Designing a nanobody against a Methylosinus phosphopantetheine-binding protein

The surface this nanobody covers on its target, a phosphopantetheine-binding protein from Methylosinus, is mostly helical, with a short loop alongside. Nonpolar side chains lie among charged ones. All structures and binding outcomes here are computed predictions, untested by experiment.

Target: MADDPQEKAKLVEEIIEVIAAEGMVDRTKVTPDATIESLDLKSVDIVMILTALEEKFNVYIPMDGSLQDAKTVEALIGAIAEYVMKEREKQ

Starting nanobody: QVQLVETGGGLVQAGGSLRLSCVASGGTLVITEMGWFRQAPGKERDFVAGIFIDTGFSYYQDSVKGRFTISRDNAKNTVYLQMNSLKPEDTAVYYCKATVSRSRSDPNRSDVWGRGTLVTVSS

Co-folded model of the target and the binder:
């Protein structure tokens, strides 16, 4: 019933990999307190990251308030991970 | 051949704090993730907290969120579990676990466990 924290952890790791690859950033800089600005990620990078995540997880990820309101990488990744987990429960 | 040694367990009164340490040594494999599990007598080993070594992202079992903090010191190959506001139900043997691989992108992963350290919380 409750979310498996280790399943969420694996998802977070996969999301970090995509952010680093598509954003062309050093993985070690993708830390919880990092920001979109500190990683020098532009709008096009965000679109490419989301597209790659949609393909990887076979889901559609809408740019809604949770994703648009995220200030830190931790918040952004958390929102994406929760959305993907919710979509997996529907199946 | 990675080996894990836990320290910092002991007896503490409810409401108190303890800090556990887990030192990793040996081996040629990359440690990608470390975490803490606990096992009370007669119960299964339960997840407590985990941390990704290269980024510092951490995650927690709901029952310990806000009270426990996992952290890392990569220069010392050590992770810590700061346990605050301890309750009698936190009494358990706490085990350190490390996930290792040949590289961060390599899907071949295996787990290494420490020997455990006892934490007793008295009421």

Residues are numbered sequentially along each chain, without an antibody numbering scheme. The target's first helix presents P5, Q6, K8, A9, V12, E13, I16 and E17. Nearby are R27 and T28, the loop residues V30, T31 and P32, and another helix bearing E74 and I77. Every change is made in the nanobody's working design, the best one so far.

What happens with G56N, F57Y, Y59F and R104K? In CDR2, G56 grazes the target's P32, F57 lies against V12, I16, T31, P32, E74 and I77, and Y59 touches Q6 and A9. R104, in CDR3, sits near the similarly charged R27. The modelled interaction gets much weaker, with no reliable placement of the mutant. A hydroxyl at 57 may suit that largely nonpolar patch poorly, but no change is isolated.

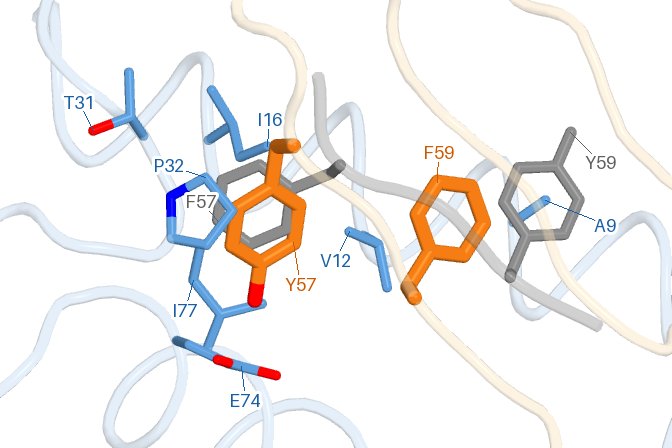
F57Y and Y59F near the target's A9, V12, I16 and P32, with old side chains gray, new ones orange and target residues blue. Throughout, dashed lines are the polar contacts of just the one model drawn; only those that persist from model to model count as bonds in the text.

How does CDR3 take P107R, N108D and R109Y? P107 and N108 make no lasting target contact, while R109 forms a salt bridge with the target's E13. The modelled interaction weakens, and the binding position becomes uncertain. Losing the charge pair is a plausible cause, though replacing proline could also alter the loop.

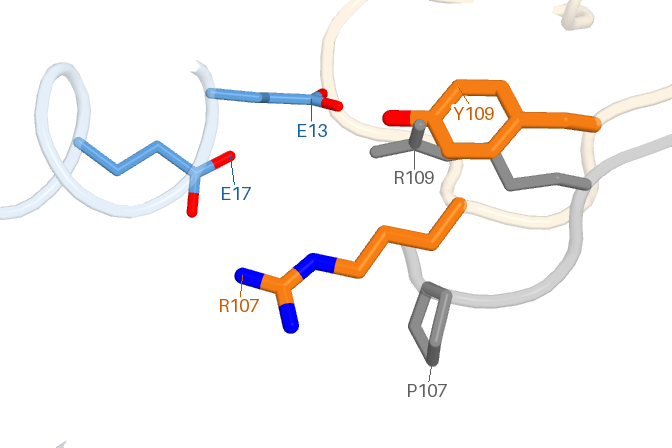
R109Y and P107R with the target's E13 and E17.

What about T32I, F52L and Y59F? T32, in CDR1, has no steady contact, F52 covers the target's A9, V12 and E13, and Y59 meets Q6 and A9. The modelled interaction becomes much stronger, and this mutant is now the working design. I32 brushes E13, L52 rests on it, and F59 lies across K8, A9 and V12. The nanobody's E33 also no longer sits close to E13. Better nonpolar fit and less repulsion may both contribute.

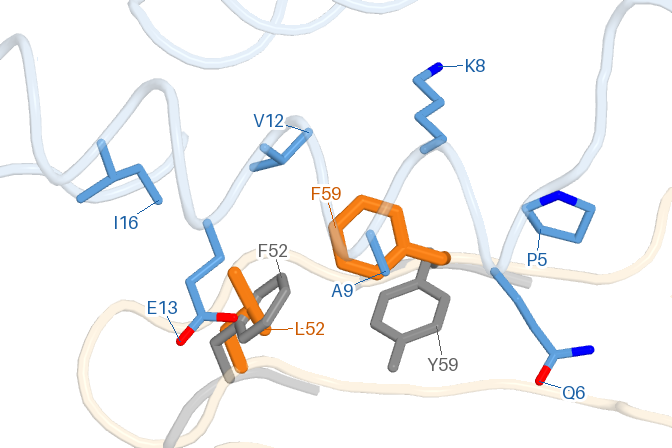
Y59F and F52L beside the target's K8, A9, V12 and E13.

Where do L52F, D54Y, G56A and F57H lead? L52 touches the target's E13, D54 pairs with R27, G56 skims P32, and F57 occupies the patch around V12 and I16. They give a far weaker modelled interaction and no dependable pose. Removing a salt bridge while putting polar histidine on a nonpolar surface could account for it.

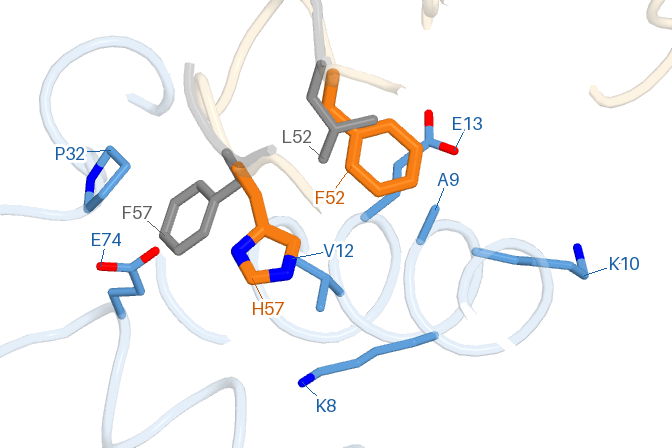
F57H and L52F overlaid on the earlier design's pose, near the target's V12, E13 and P32.

How do G56M, F57E, F59V and R104K fare? G56 is at the edge of the target's P32, F57 and F59 flank V12, and R104 leans on R27. The modelled interaction weakens sharply, leaving the pose unresolved. Glutamate would bring a negative charge to nonpolar groups and the target's E74, and valine offers less surface than phenylalanine. Either could be costly.

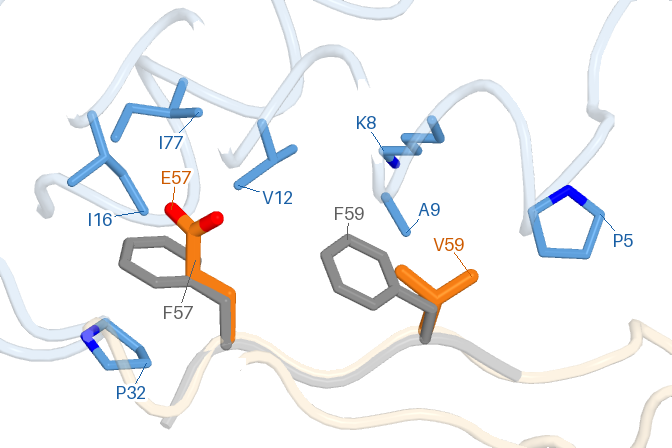
F57E and F59V overlaid on the earlier design's pose, by the target's A9, V12 and I16.

What follows from E33R, D54V, T55I and F59M? E33 just reaches the target's A9, D54 bridges to R27, T55 touches I16 and V30, and F59 covers K8, A9 and V12. The result is a much weaker modelled interaction without a trustworthy pose. Valine cannot pair with R27, which may matter, but the other changes cloud the cause.

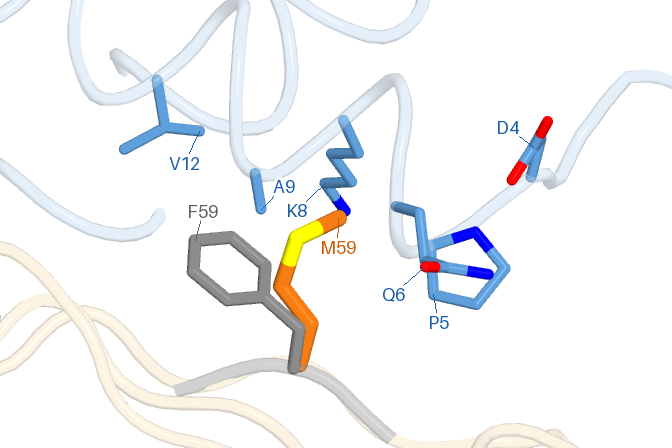
F59M overlaid on the earlier design's pose, beside the target's K8, A9 and V12.

What does G56V do alone? G56 has no side chain and only skims the target's P32. The modelled interaction gets stronger, so V56 joins the working design. Valine sits against P32, and the nanobody's D54 gains contact with T28. The proline ring probably provides a good partner for a small nonpolar group.

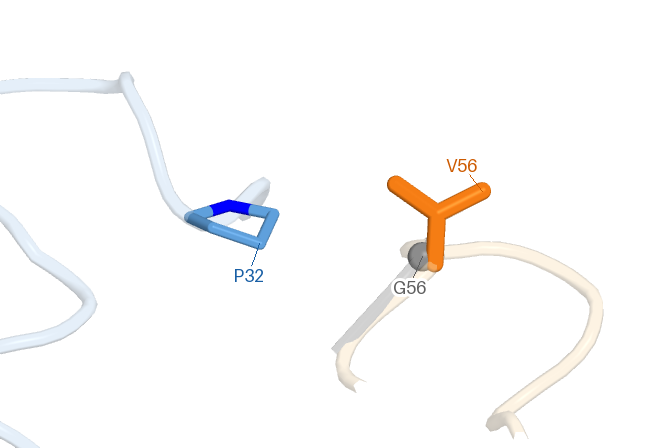
G56V next to the target's P32.

And L52F by itself? In the working design, L52 now touches the target's V12 and E13. Restoring phenylalanine weakens the modelled interaction. The ring meets A9 and E13 but misses V12, and the nanobody's I32 loses its contact with E13. Leucine seems to fit this space better, perhaps leaving room for its neighbour.

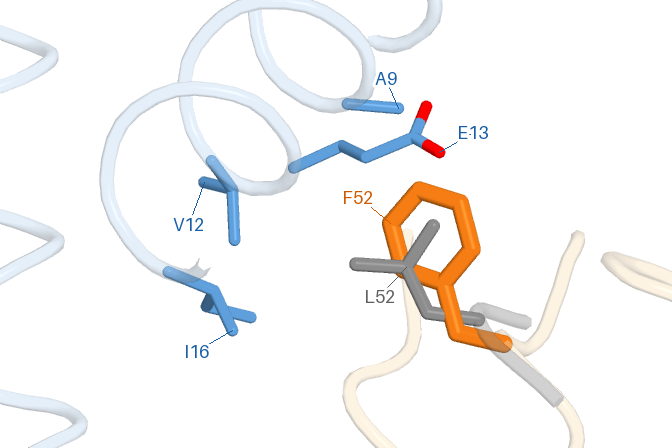
L52F against the target's A9, V12, E13 and I16.

What comes of I32F, L52A and R104D? I32 and L52 both rest on the target's E13, L52 also reaches V12, and R104 lies against R27. The modelled interaction is far weaker, and no clear pose emerges. Aspartate might be expected to attract R27, but any benefit may be outweighed by a gap at 52 or crowding at 32.

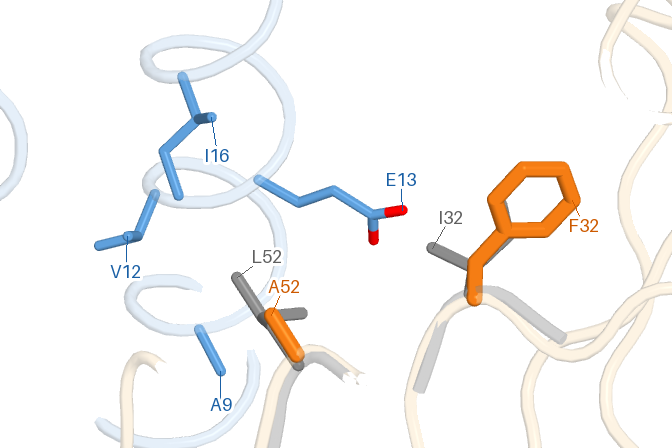
L52A and I32F near the target's V12 and E13.

How does the interface respond to L52Y, S58T and F59Y? L52 and F59 lie along the target's first helix, sharing V12, while S58 makes no consistent contact. The modelled interaction weakens greatly, with the nanobody's position in doubt. The tyrosines may add bulk and hydroxyls where the helix has little use for them.

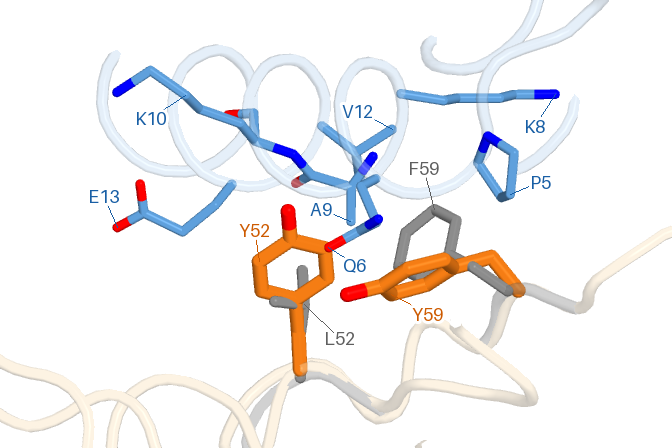
L52Y and F59Y overlaid on the earlier design's pose, along the target's K8, A9, V12 and E13.

What is the effect of D54N? D54 touches the target's R27 and T28 and forms a salt bridge with R27. This single change makes the modelled interaction much weaker and the pose unreliable. Asparagine is nearly the same size but neutral, so the negative charge is probably what counts.

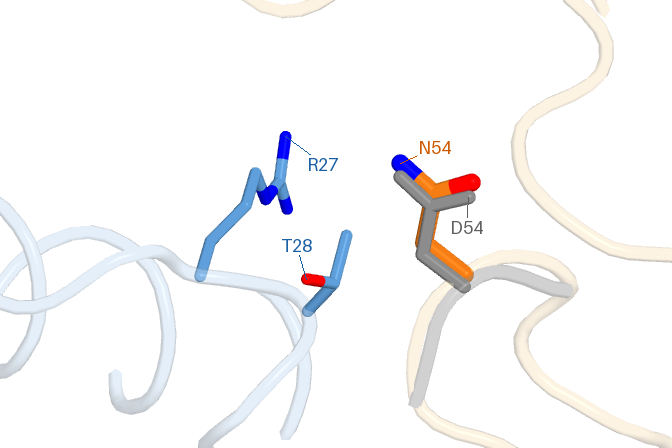
D54N with the target's R27 and T28.

What about E33M, K97N, R104Y and S110I together? E33 grazes the target's A9, K97 grazes Q6, R104 presses on the positive R27, and S110 has no regular partner. The modelled interaction strengthens, and all four enter the working design. M33 settles against A9 and Y104 against R27, while N97 and I110 make no steady contact. Tyrosine keeps the packing without the repulsion, and methionine suits alanine's methyl group, though neither can be credited alone.

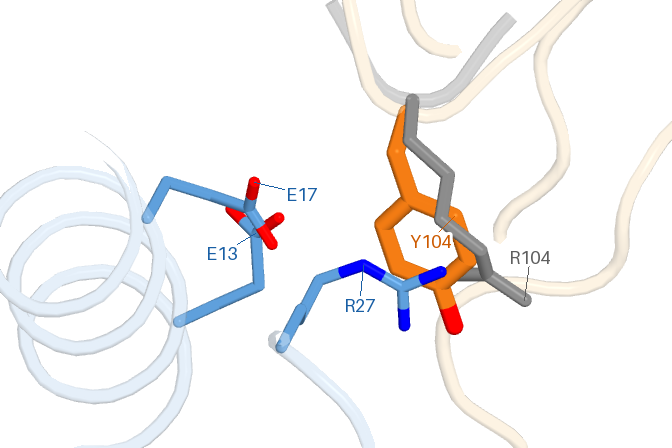
R104Y among the target's E13, E17 and R27.

Where do L52P, D54G and V56N take the design? L52 rests on the target's E13, D54 engages R27 and T28, and V56 lies on P32. A weaker modelled interaction results. P52 and N56 keep those partners, but G54 hardly reaches its own, and the nanobody's T55 loses V30. M33 gains contact with E13, and the backbone of I53 hydrogen bonds to R27. That bond may partly offset the missing salt bridge, which could be why a pose survives here, unlike with D54N.

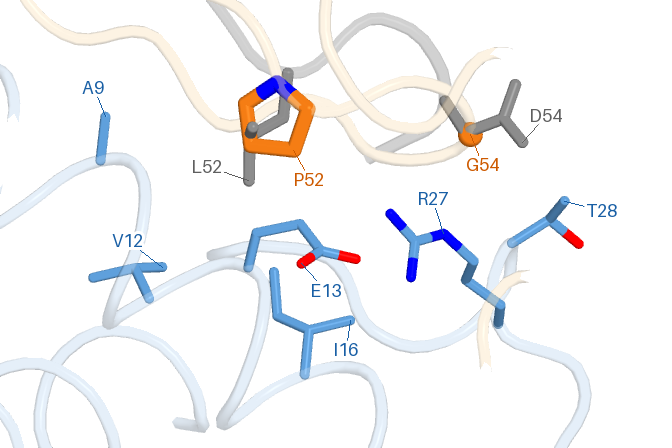
L52P and D54G near the target's E13, R27 and T28.

How do L52M, D54V, F57L and Y104W behave? L52 touches the target's E13, D54 and Y104 both meet R27, and F57 spans the patch from V12 to I77. The modelled interaction gets far weaker, and the mutant cannot be placed with confidence. Given D54N, the lost charge is the leading suspect, though the other changes may add to it.

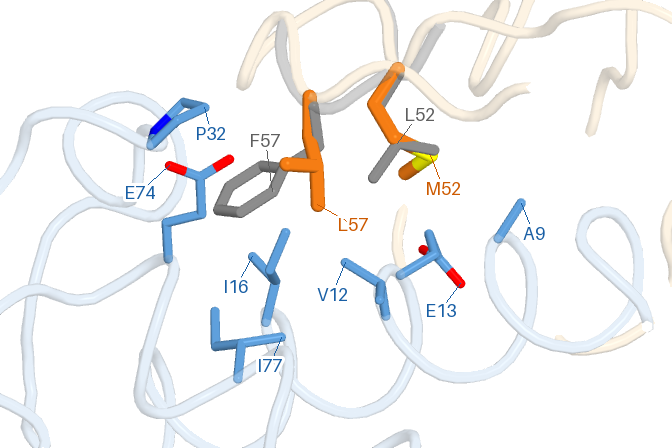
F57L and L52M overlaid on the earlier design's pose, near the target's V12, E13 and I16.

What does F59Y do on its own? F59 lies over the target's K8, A9 and V12. With the added hydroxyl, the modelled interaction is weaker. Tyrosine touches the same residues, so the contacts do not explain the loss. The hydroxyl may give up water without finding a good partner.

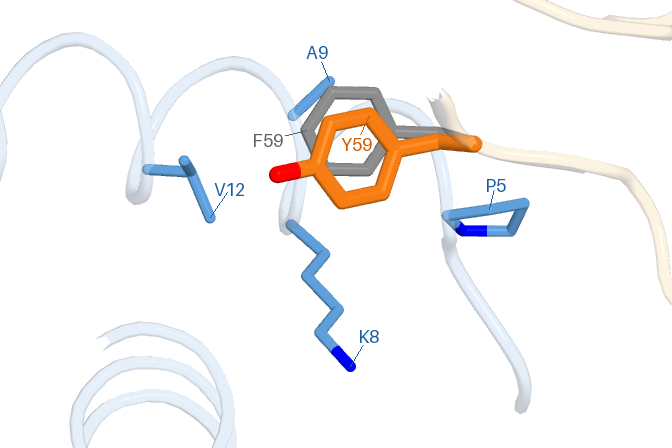
F59Y beside the target's P5, K8, A9 and V12.

And F59Y combined with V100A and Y104R? F59 covers the target's K8, A9 and V12, V100 has no steady contact, and Y104 rests on R27. This time the modelled interaction is much weaker. Y59 keeps the same partners, A100 finds none, and M33 picks up the target's K10. R104 forms salt bridges with E13 and E17 but is again close to R27. That repulsion may outweigh the new pairs, or V100A may unsettle CDR3.

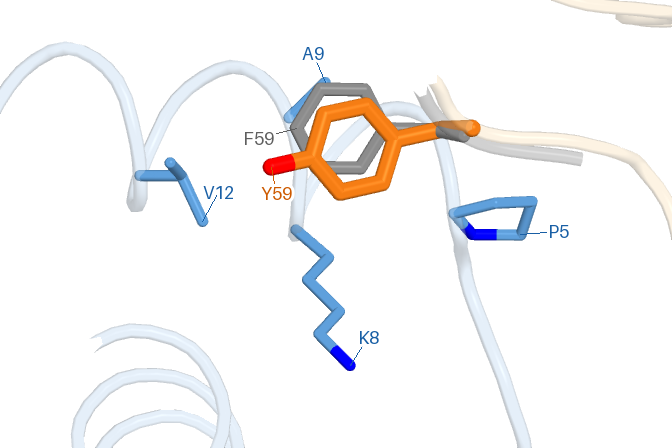
F59Y with the target's K8, A9 and V12.

What happens with F57M? F57 contacts the target's V12, I16, T31, P32, E74 and I77. The modelled interaction stays about the same, and the working design keeps phenylalanine. Methionine retains I16, P32 and E74 and adds V30, while losing V12, T31 and I77. A flexible nonpolar chain can apparently stand in for the ring.

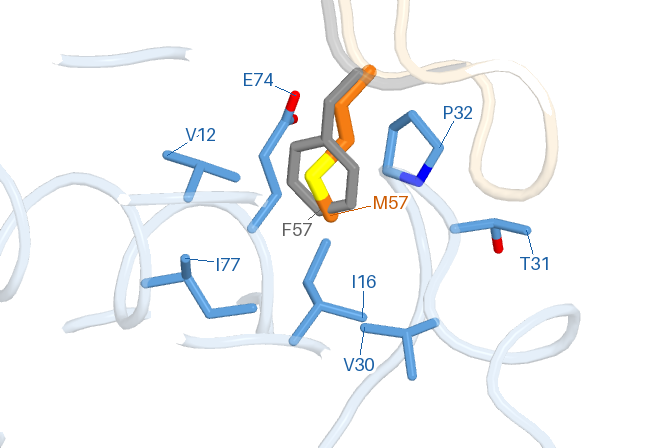
F57M among the target's V12, I16, V30, P32 and E74.

The best design overall carries T32I, E33M, F52L, G56V, Y59F, K97N, R104Y and S110I. Its modelled interaction is much stronger than the starting nanobody's, and its interface is predicted with confidence.

Final nanobody: QVQLVETGGGLVQAGGSLRLSCVASGGTLVIIMMGWFRQAPGKERDFVAGILIDTVFSFYQDSVKGRFTISRDNAKNTVYLQMNSLKPEDTAVYYCNATVSRSYSDPNRIDVWGRGTLVTVSS

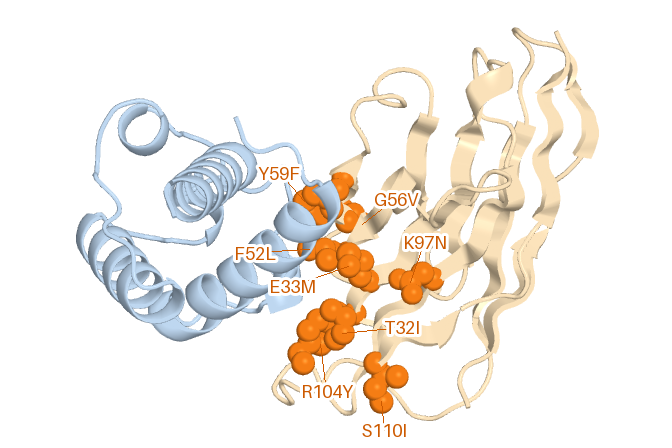
The final complex, with the target pale blue, the nanobody pale orange and side chains that differ from the start as orange spheres.

For this target, the predictions favor a largely nonpolar CDR2 with a well-placed negative charge: aspartate at 54, facing the target's R27. They prefer leucine to phenylalanine at 52, valine to glycine at 56 against P32, and phenylalanine to tyrosine at 59 over K8, A9 and V12. Position 57 takes phenylalanine or methionine on the patch around I16 and P32.

Support for the surrounding positions is less direct. The nanobody's I32 and R109 meet the target's E13, M33 covers A9, T55 touches I16 and V30, and Y104 rests on R27, while the unchanged framework residues F37 and F47 lie against Q6. The predictions argue most clearly against neutralizing 54, an aromatic ring at 52 and a hydroxyl on the ring at 59. More tentatively, they discourage polar groups at 57, losing the arginine at 109 and placing positive charge beside the target's R27.